# Interface substitutions in a minibinder against isopentenyl-diphosphate delta-isomerase

## The starting interface

The starting design was an 82-residue helical minibinder that laid its second and third helices against a largely helical surface of isopentenyl-diphosphate delta-isomerase. All structures and effects on binding were computed, not measured.

Target sequence: MSNKEMILLVDQDDREIGYGEKAEVHKKGIFHRAFSIFIFNSKGELLLQKREKSKYHSPSLWTNTCCSHQRMGEDLNEAAHRRLKEELGFDTELEEIFKFSYDIEFNEDLHENEYDHVFIGKYDGDVTINPKEIEESKWMDLKELNKDIKEFPKRYTYWFKLSIGRVIEHVS

Starting binder sequence: NEEIRRRQRAAAERILAKLGKNVKGLGKKGRIVMALVELFILFSFLNIEDDDTDAEVDAKLAEIEADALKFQEEEIEEALAQ

Along binder helix 2, Leu36 rested on target Tyr158, Lys161 and Leu162, Leu39 lay near target Gly165, and Phe43 sat among target Leu145, Asn146, Ile149, Ile164 and Ile168. Binder Lys28, Glu49, Asp67 and Glu75 formed salt bridges with target Asp103, Lys143, Lys150 and Lys161, respectively.

Each trial altered the working design, meaning the best binder so far, and was compared with it. Residues numbered above 100 belong to the target.

## Helix 2 and the adjoining loop

In trial 1, according to the predictions, Phe43Ile severely compromised binding. The phenyl ring had occupied a mostly hydrophobic pocket on the target, and the variant could not be placed reliably. The shorter, branched isoleucine probably could not fill that space.

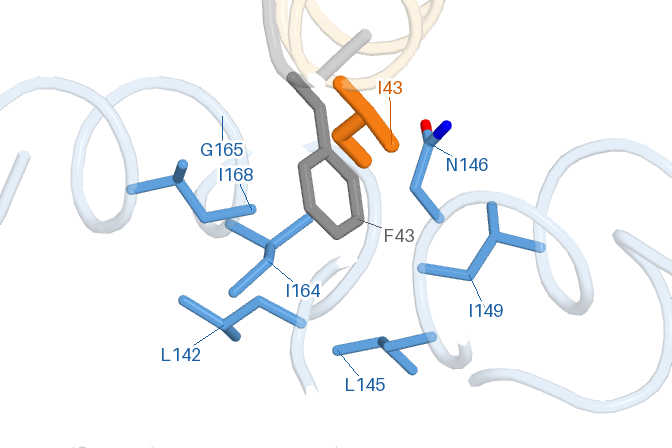
Phe43Ile near target Leu145, Ile149, Ile164 and Ile168, with the old side chain gray, the new one orange and target residues blue. Dashes in these pictures mark polar contacts in a single prediction; only those that persist from model to model count as bonds in the text.

Trial 2 modeled Ile32Asn, Leu39Thr, Phe40Ile and Glu49Trp, which together appeared to enhance binding. Asn32 settled against target Tyr158, whereas isoleucine had only grazed Asp103 and Ile104. Thr39 added hydrogen bonds to the backbone of target Lys161, Leu162 and Gly165, where leucine had offered packing alone. Ile40 reached Ile149 as well as Lys150, while Trp49, in the loop, gave up the salt bridge to Lys143. No single substitution could be credited from this trial, and all four were carried forward.

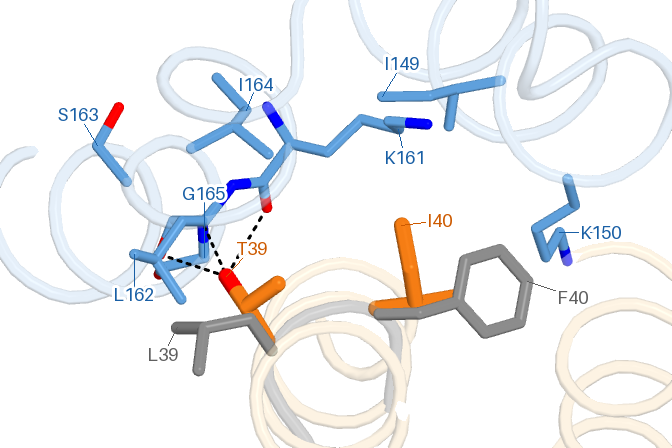
Leu39Thr and Phe40Ile beside target Ile149, Lys150, Lys161, Leu162 and Gly165.

With Ile40Phe and Asn47Glu in trial 3, predicted binding stayed about level. Phe40 kept target Lys150 but lost Ile149, and Glu47 exchanged a hydrogen bond to Asn146 for packing against Lys143. The effects may have been small or may have canceled, and neither substitution was kept.

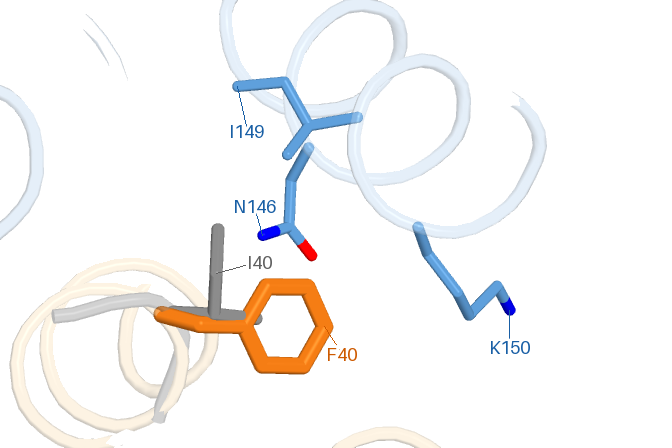
Ile40Phe beside target Asn146, Ile149 and Lys150.

The computed outcome of Leu46Gln in trial 4 was no real change in binding. Leucine had touched target Leu142, Lys143 and Ile168. Glutamine retained only Leu142 but hydrogen-bonded to its backbone, perhaps offsetting the lost packing. Leu46 was retained.

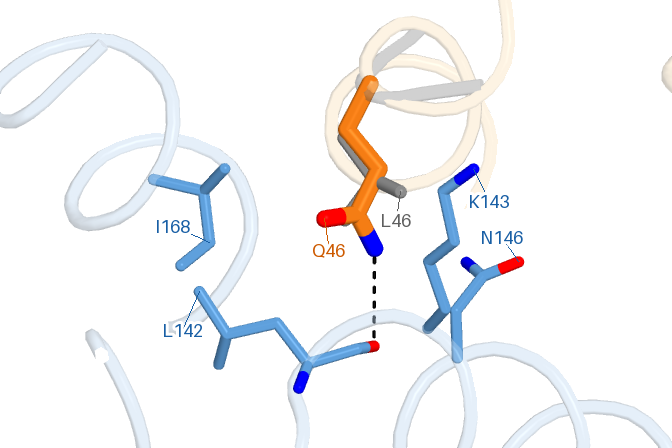
Leu46Gln beside target Leu142, Lys143, Asn146 and Ile168.

## The shared face of helices 2 and 3

With Leu36Arg and Asp67Ile in trial 5, the modeled interaction was badly undermined. No dependable pose emerged, and the pair was dropped. Arginine would have brought a positive charge beside target Lys161, while isoleucine on helix 3 could not preserve the salt bridge to Lys150. Either could have been responsible.

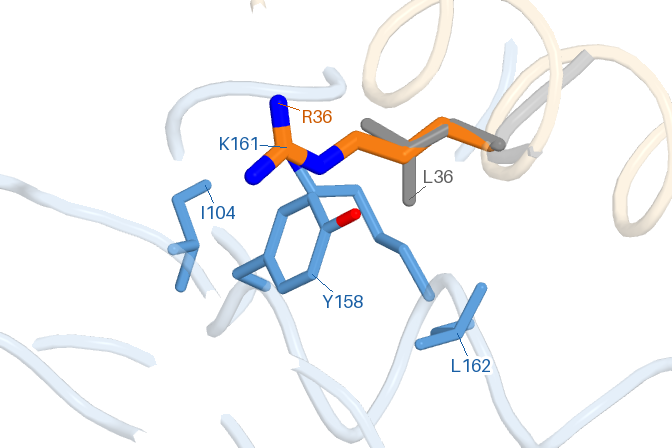
Leu36Arg, with the variant laid onto the earlier design's pose, near target Ile104, Tyr158, Lys161 and Leu162.

In trial 6, Leu36Arg, Thr39His, Ser44Gln and Glu75Met were predicted to compromise binding severely. This variant also lacked a credible placement and was set aside. The original residues had supplied packing around target Tyr158, backbone hydrogen bonds around Leu162, a hydrogen bond to Asn146 and a salt bridge to Lys161. The recurrence of Arg36 made it a suspect without isolating it.

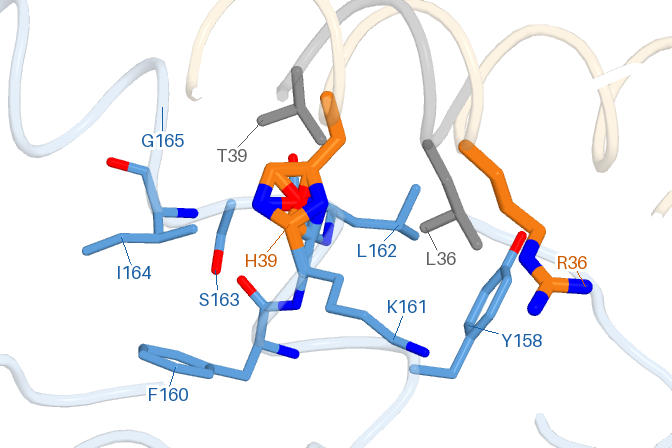
Thr39His and Leu36Arg near target Tyr158, Lys161, Leu162 and Gly165.

Trial 7 modeled Leu46Met, Asp67Asn, Glu75Leu and Gln82Arg, which appeared to impair binding greatly. Met46 lost target Ile168, and Arg82 made no lasting contact where glutamine had brushed Glu105 and Phe106. The salt bridges from helix 3 to Lys150 and Lys161 disappeared, as did the hydrogen bond from binder Ser44 to Asn146. Removing acids that faced target lysines was a plausible cause, and the set was discarded.

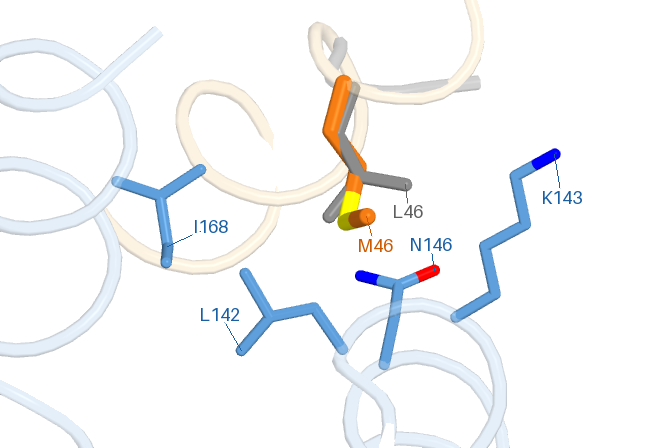
Leu46Met beside target Leu142, Lys143, Asn146 and Ile168.

## The pocket around binder position 43

With Phe43Val in trial 8, predicted binding fell sharply. Valine still touched target Asn146 and Ile168 but no longer reached Leu145, Ile149 or Ile164. Nearby, binder Thr39 lost its hydrogen bonds to Leu162 and Gly165. As with isoleucine, hydrophobicity without the ring's reach seemed insufficient, and Phe43 stayed.

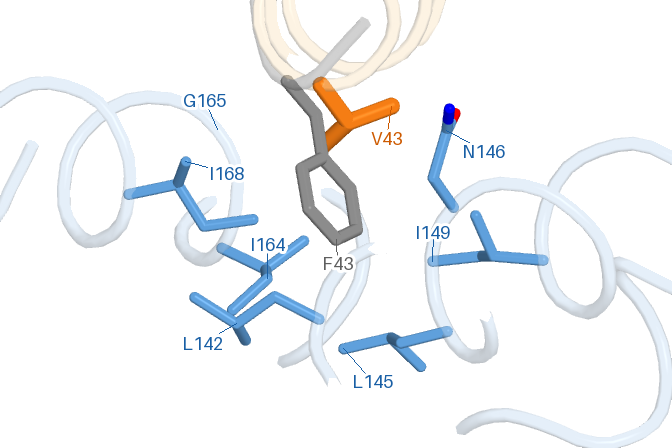
Phe43Val among target Leu145, Asn146, Ile149, Ile164 and Ile168.

The computed outcome of Phe43Asp in trial 9 was a large loss of binding. No reliable complex was obtained. Aspartate presumably both underfilled the pocket and carried a charge that would be costly to bury among the target's aliphatic side chains. The working design was unchanged.

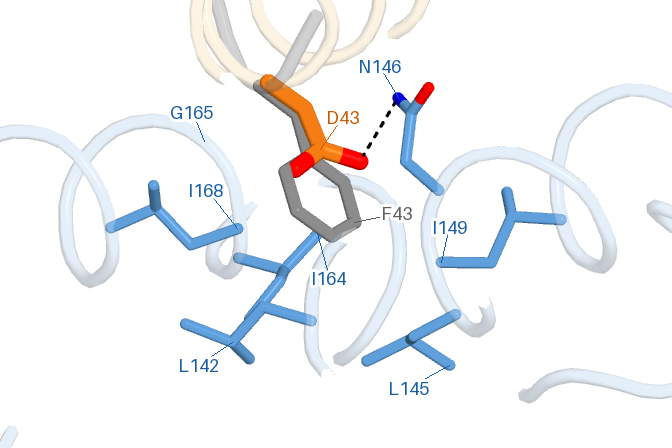
Phe43Asp with target Leu142, Leu145, Ile149, Ile164 and Ile168.

## Binder positions 32 to 40 and the flanking salt bridges

After Asn32Phe in trial 10, the modeled interaction was essentially undisturbed. The ring kept target Tyr158 and added Ile104 and Leu162, but binder Thr39 lost its hydrogen bond to Leu162 and binder Phe71 lost contact with Lys161. These changes may have balanced, and Asn32 was retained.

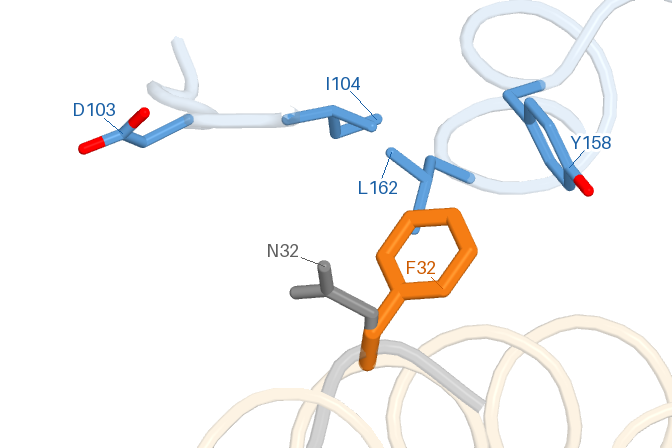
Asn32Phe beside target Asp103, Ile104, Tyr158 and Leu162.

In trial 11, according to the predictions, Thr39Leu severely compromised binding. Although leucine had been accommodated in the starting design, here it left no trustworthy pose. Its side chain could not hydrogen-bond to the backbone of target Lys161, Leu162 or Gly165, suggesting that these polar contacts had contributed to the gain in trial 2. Thr39 stayed.

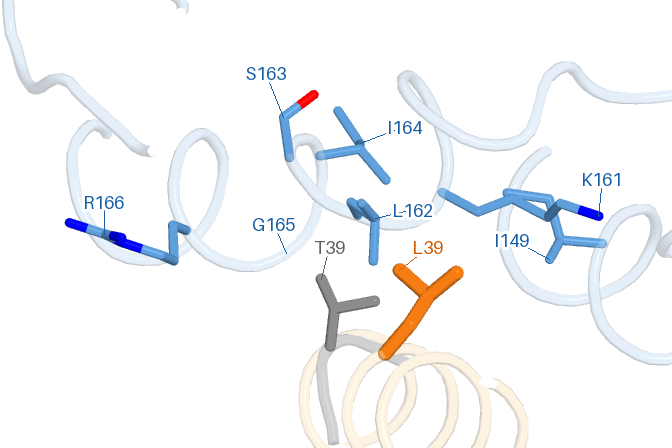
Thr39Leu near target Lys161, Leu162, Gly165 and Arg166.

Trial 12 modeled Asn32Ile and Asp67Lys, which appeared to impair binding greatly. Ile32 left target Tyr158 and only skimmed Asp103, Ile104 and Leu162. Lys67 lost the salt bridge to Lys150, which it might also have repelled, and binder Thr39 lost its hydrogen bond to Gly165. The two substitutions were not separated, and neither was kept.

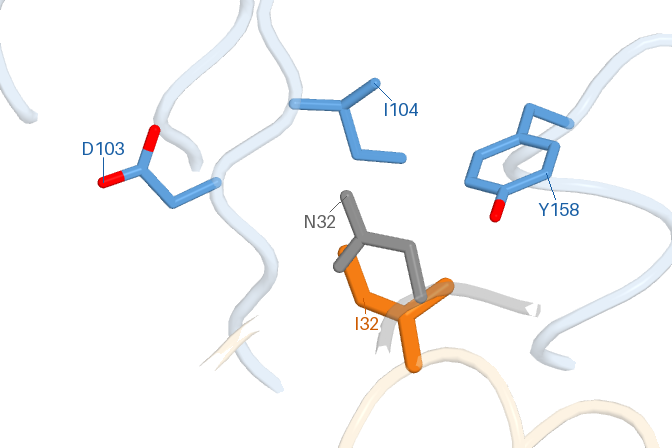
Asn32Ile beside target Asp103, Ile104 and Tyr158.

With Ile40Phe and Trp49Glu in trial 13, predicted binding rose. Glu49 restored the salt bridge to target Lys143, which tryptophan had scarcely contacted. Phe40 kept Lys150 but lost Ile149, and binder Phe43 gained Leu142. Because Ile40Phe had brought no net gain alongside Asn47Glu in trial 3, the salt bridge was the likelier explanation. Both starting residues reentered the working design.

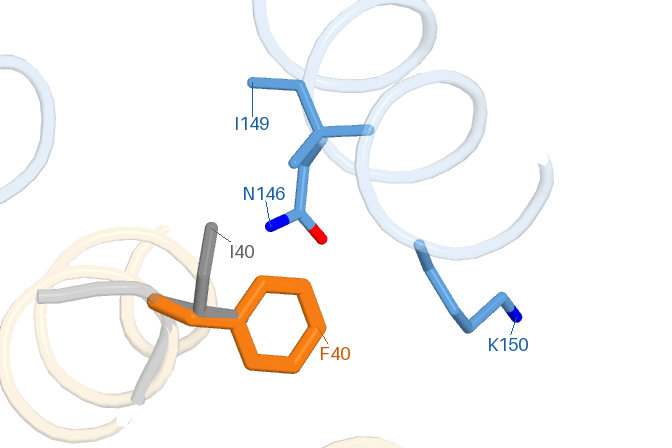
Ile40Phe with target Asn146, Ile149 and Lys150.

The computed outcome of Thr39Ser in trial 14 was a gain in binding, and serine was carried forward. Like threonine, it hydrogen-bonded to the backbone of target Lys161, Leu162 and Gly165 and rested on Leu162, so the contacts did not explain the gain. Losing a methyl group may have eased the fit against the target helix.

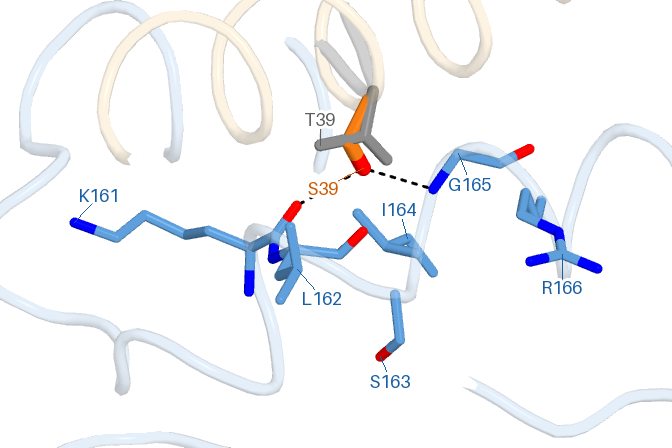
Thr39Ser beside target Lys161 through Arg166.

## The contact face and helix 1

After Leu36Val, Leu42Ala, Phe43Tyr and Glu74Gln in trial 15, the modeled interaction was largely undisturbed. Val36 and Ala42 kept the contacts of the leucines they replaced. Tyr43 preserved the pocket packing and hydrogen-bonded to the backbone of target Leu142 and Asn146, consistent with a preference for an aromatic ring. Gln74 added a hydrogen bond to the Lys150 backbone, and binder Glu78 switched its salt bridge from Lys154 to Lys161. The set was not adopted.

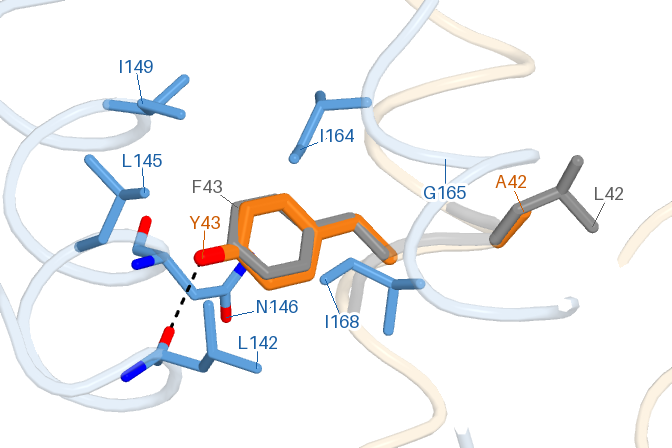
Phe43Tyr and Leu42Ala near target Leu142, Asn146, Ile149, Gly165 and Ile168.

In trial 16, Gln8Met was predicted to be about neutral and was not kept. Neither side chain at this helix 1 position made a persistent contact with the target, which probably explained the indifference.

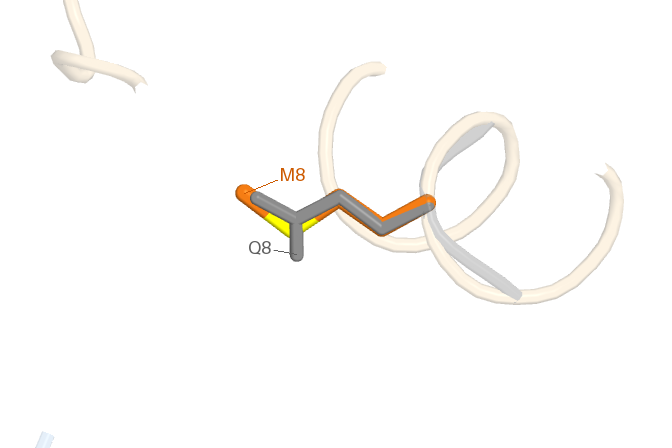
Gln8Met, with no target residue close enough to be drawn.

Trial 17 modeled Arg9Lys, Ala17Glu, Ser39Gln and Leu42Ile, which appeared to leave binding about the same. Positions 9 and 17, on helix 1, did not engage the target before or after. Gln39 still lay against target Leu162 and hydrogen-bonded to the backbone of Gly165 and Arg166, while Ile42 added contact with Glu169. In this combination, position 39 thus seemed to accept a longer side chain that could still bond to the backbone. None of the four was adopted.

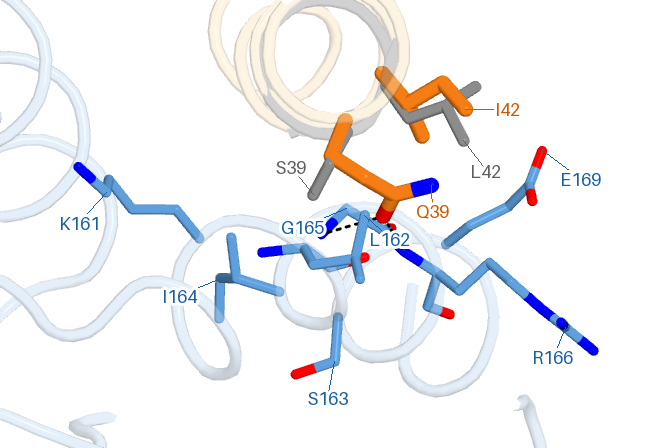
Ser39Gln and Leu42Ile beside target Leu162, Gly165, Arg166 and Glu169.

## The interface as a whole

The best design was that of trial 14. It differed from the start only by Ile32Asn and Leu39Ser, yet was predicted to bind far better, with a confidently modeled interface. Its Asn32 packed against target Tyr158, hydrogen-bonded to that residue through its own backbone, and also bonded to the backbone of Asp103.

Final binder sequence: NEEIRRRQRAAAERILAKLGKNVKGLGKKGRNVMALVESFILFSFLNIEDDDTDAEVDAKLAEIEADALKFQEEEIEEALAQ

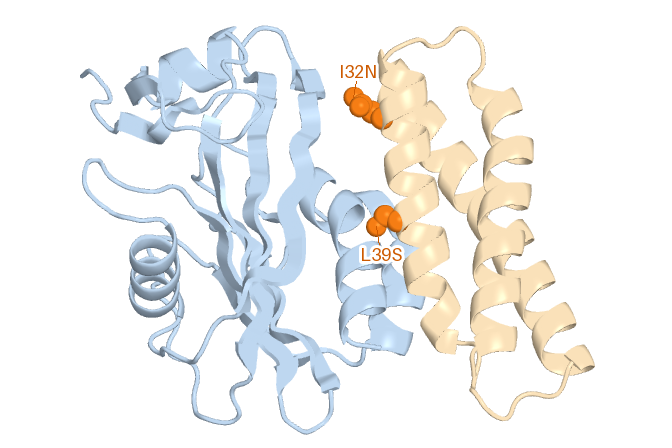
The final complex, with the target pale blue, the binder pale orange and side chains that differ from the start shown as orange spheres.

The predictions favored an aromatic residue at binder position 43 to fill the pocket lined by target Leu145, Ile149, Ile164 and Ile168: phenylalanine, or tyrosine in the one combination tried. At position 39 they favored a polar side chain, best of all serine, that could hydrogen-bond to the target backbone near Gly165. Less directly, the combined substitutions supported an aliphatic residue at position 36 and acids at positions 49, 67 and 75, facing target Lys143, Lys150 and Lys161. Positions 8, 32, 42 and 46 accepted some variation.

The predictions argued against isoleucine, valine or aspartate at position 43 and leucine at position 39. With less certainty, because these changes were never made alone, they also disfavored arginine at position 36 and the removal or reversal of the negative charges at positions 67 and 75.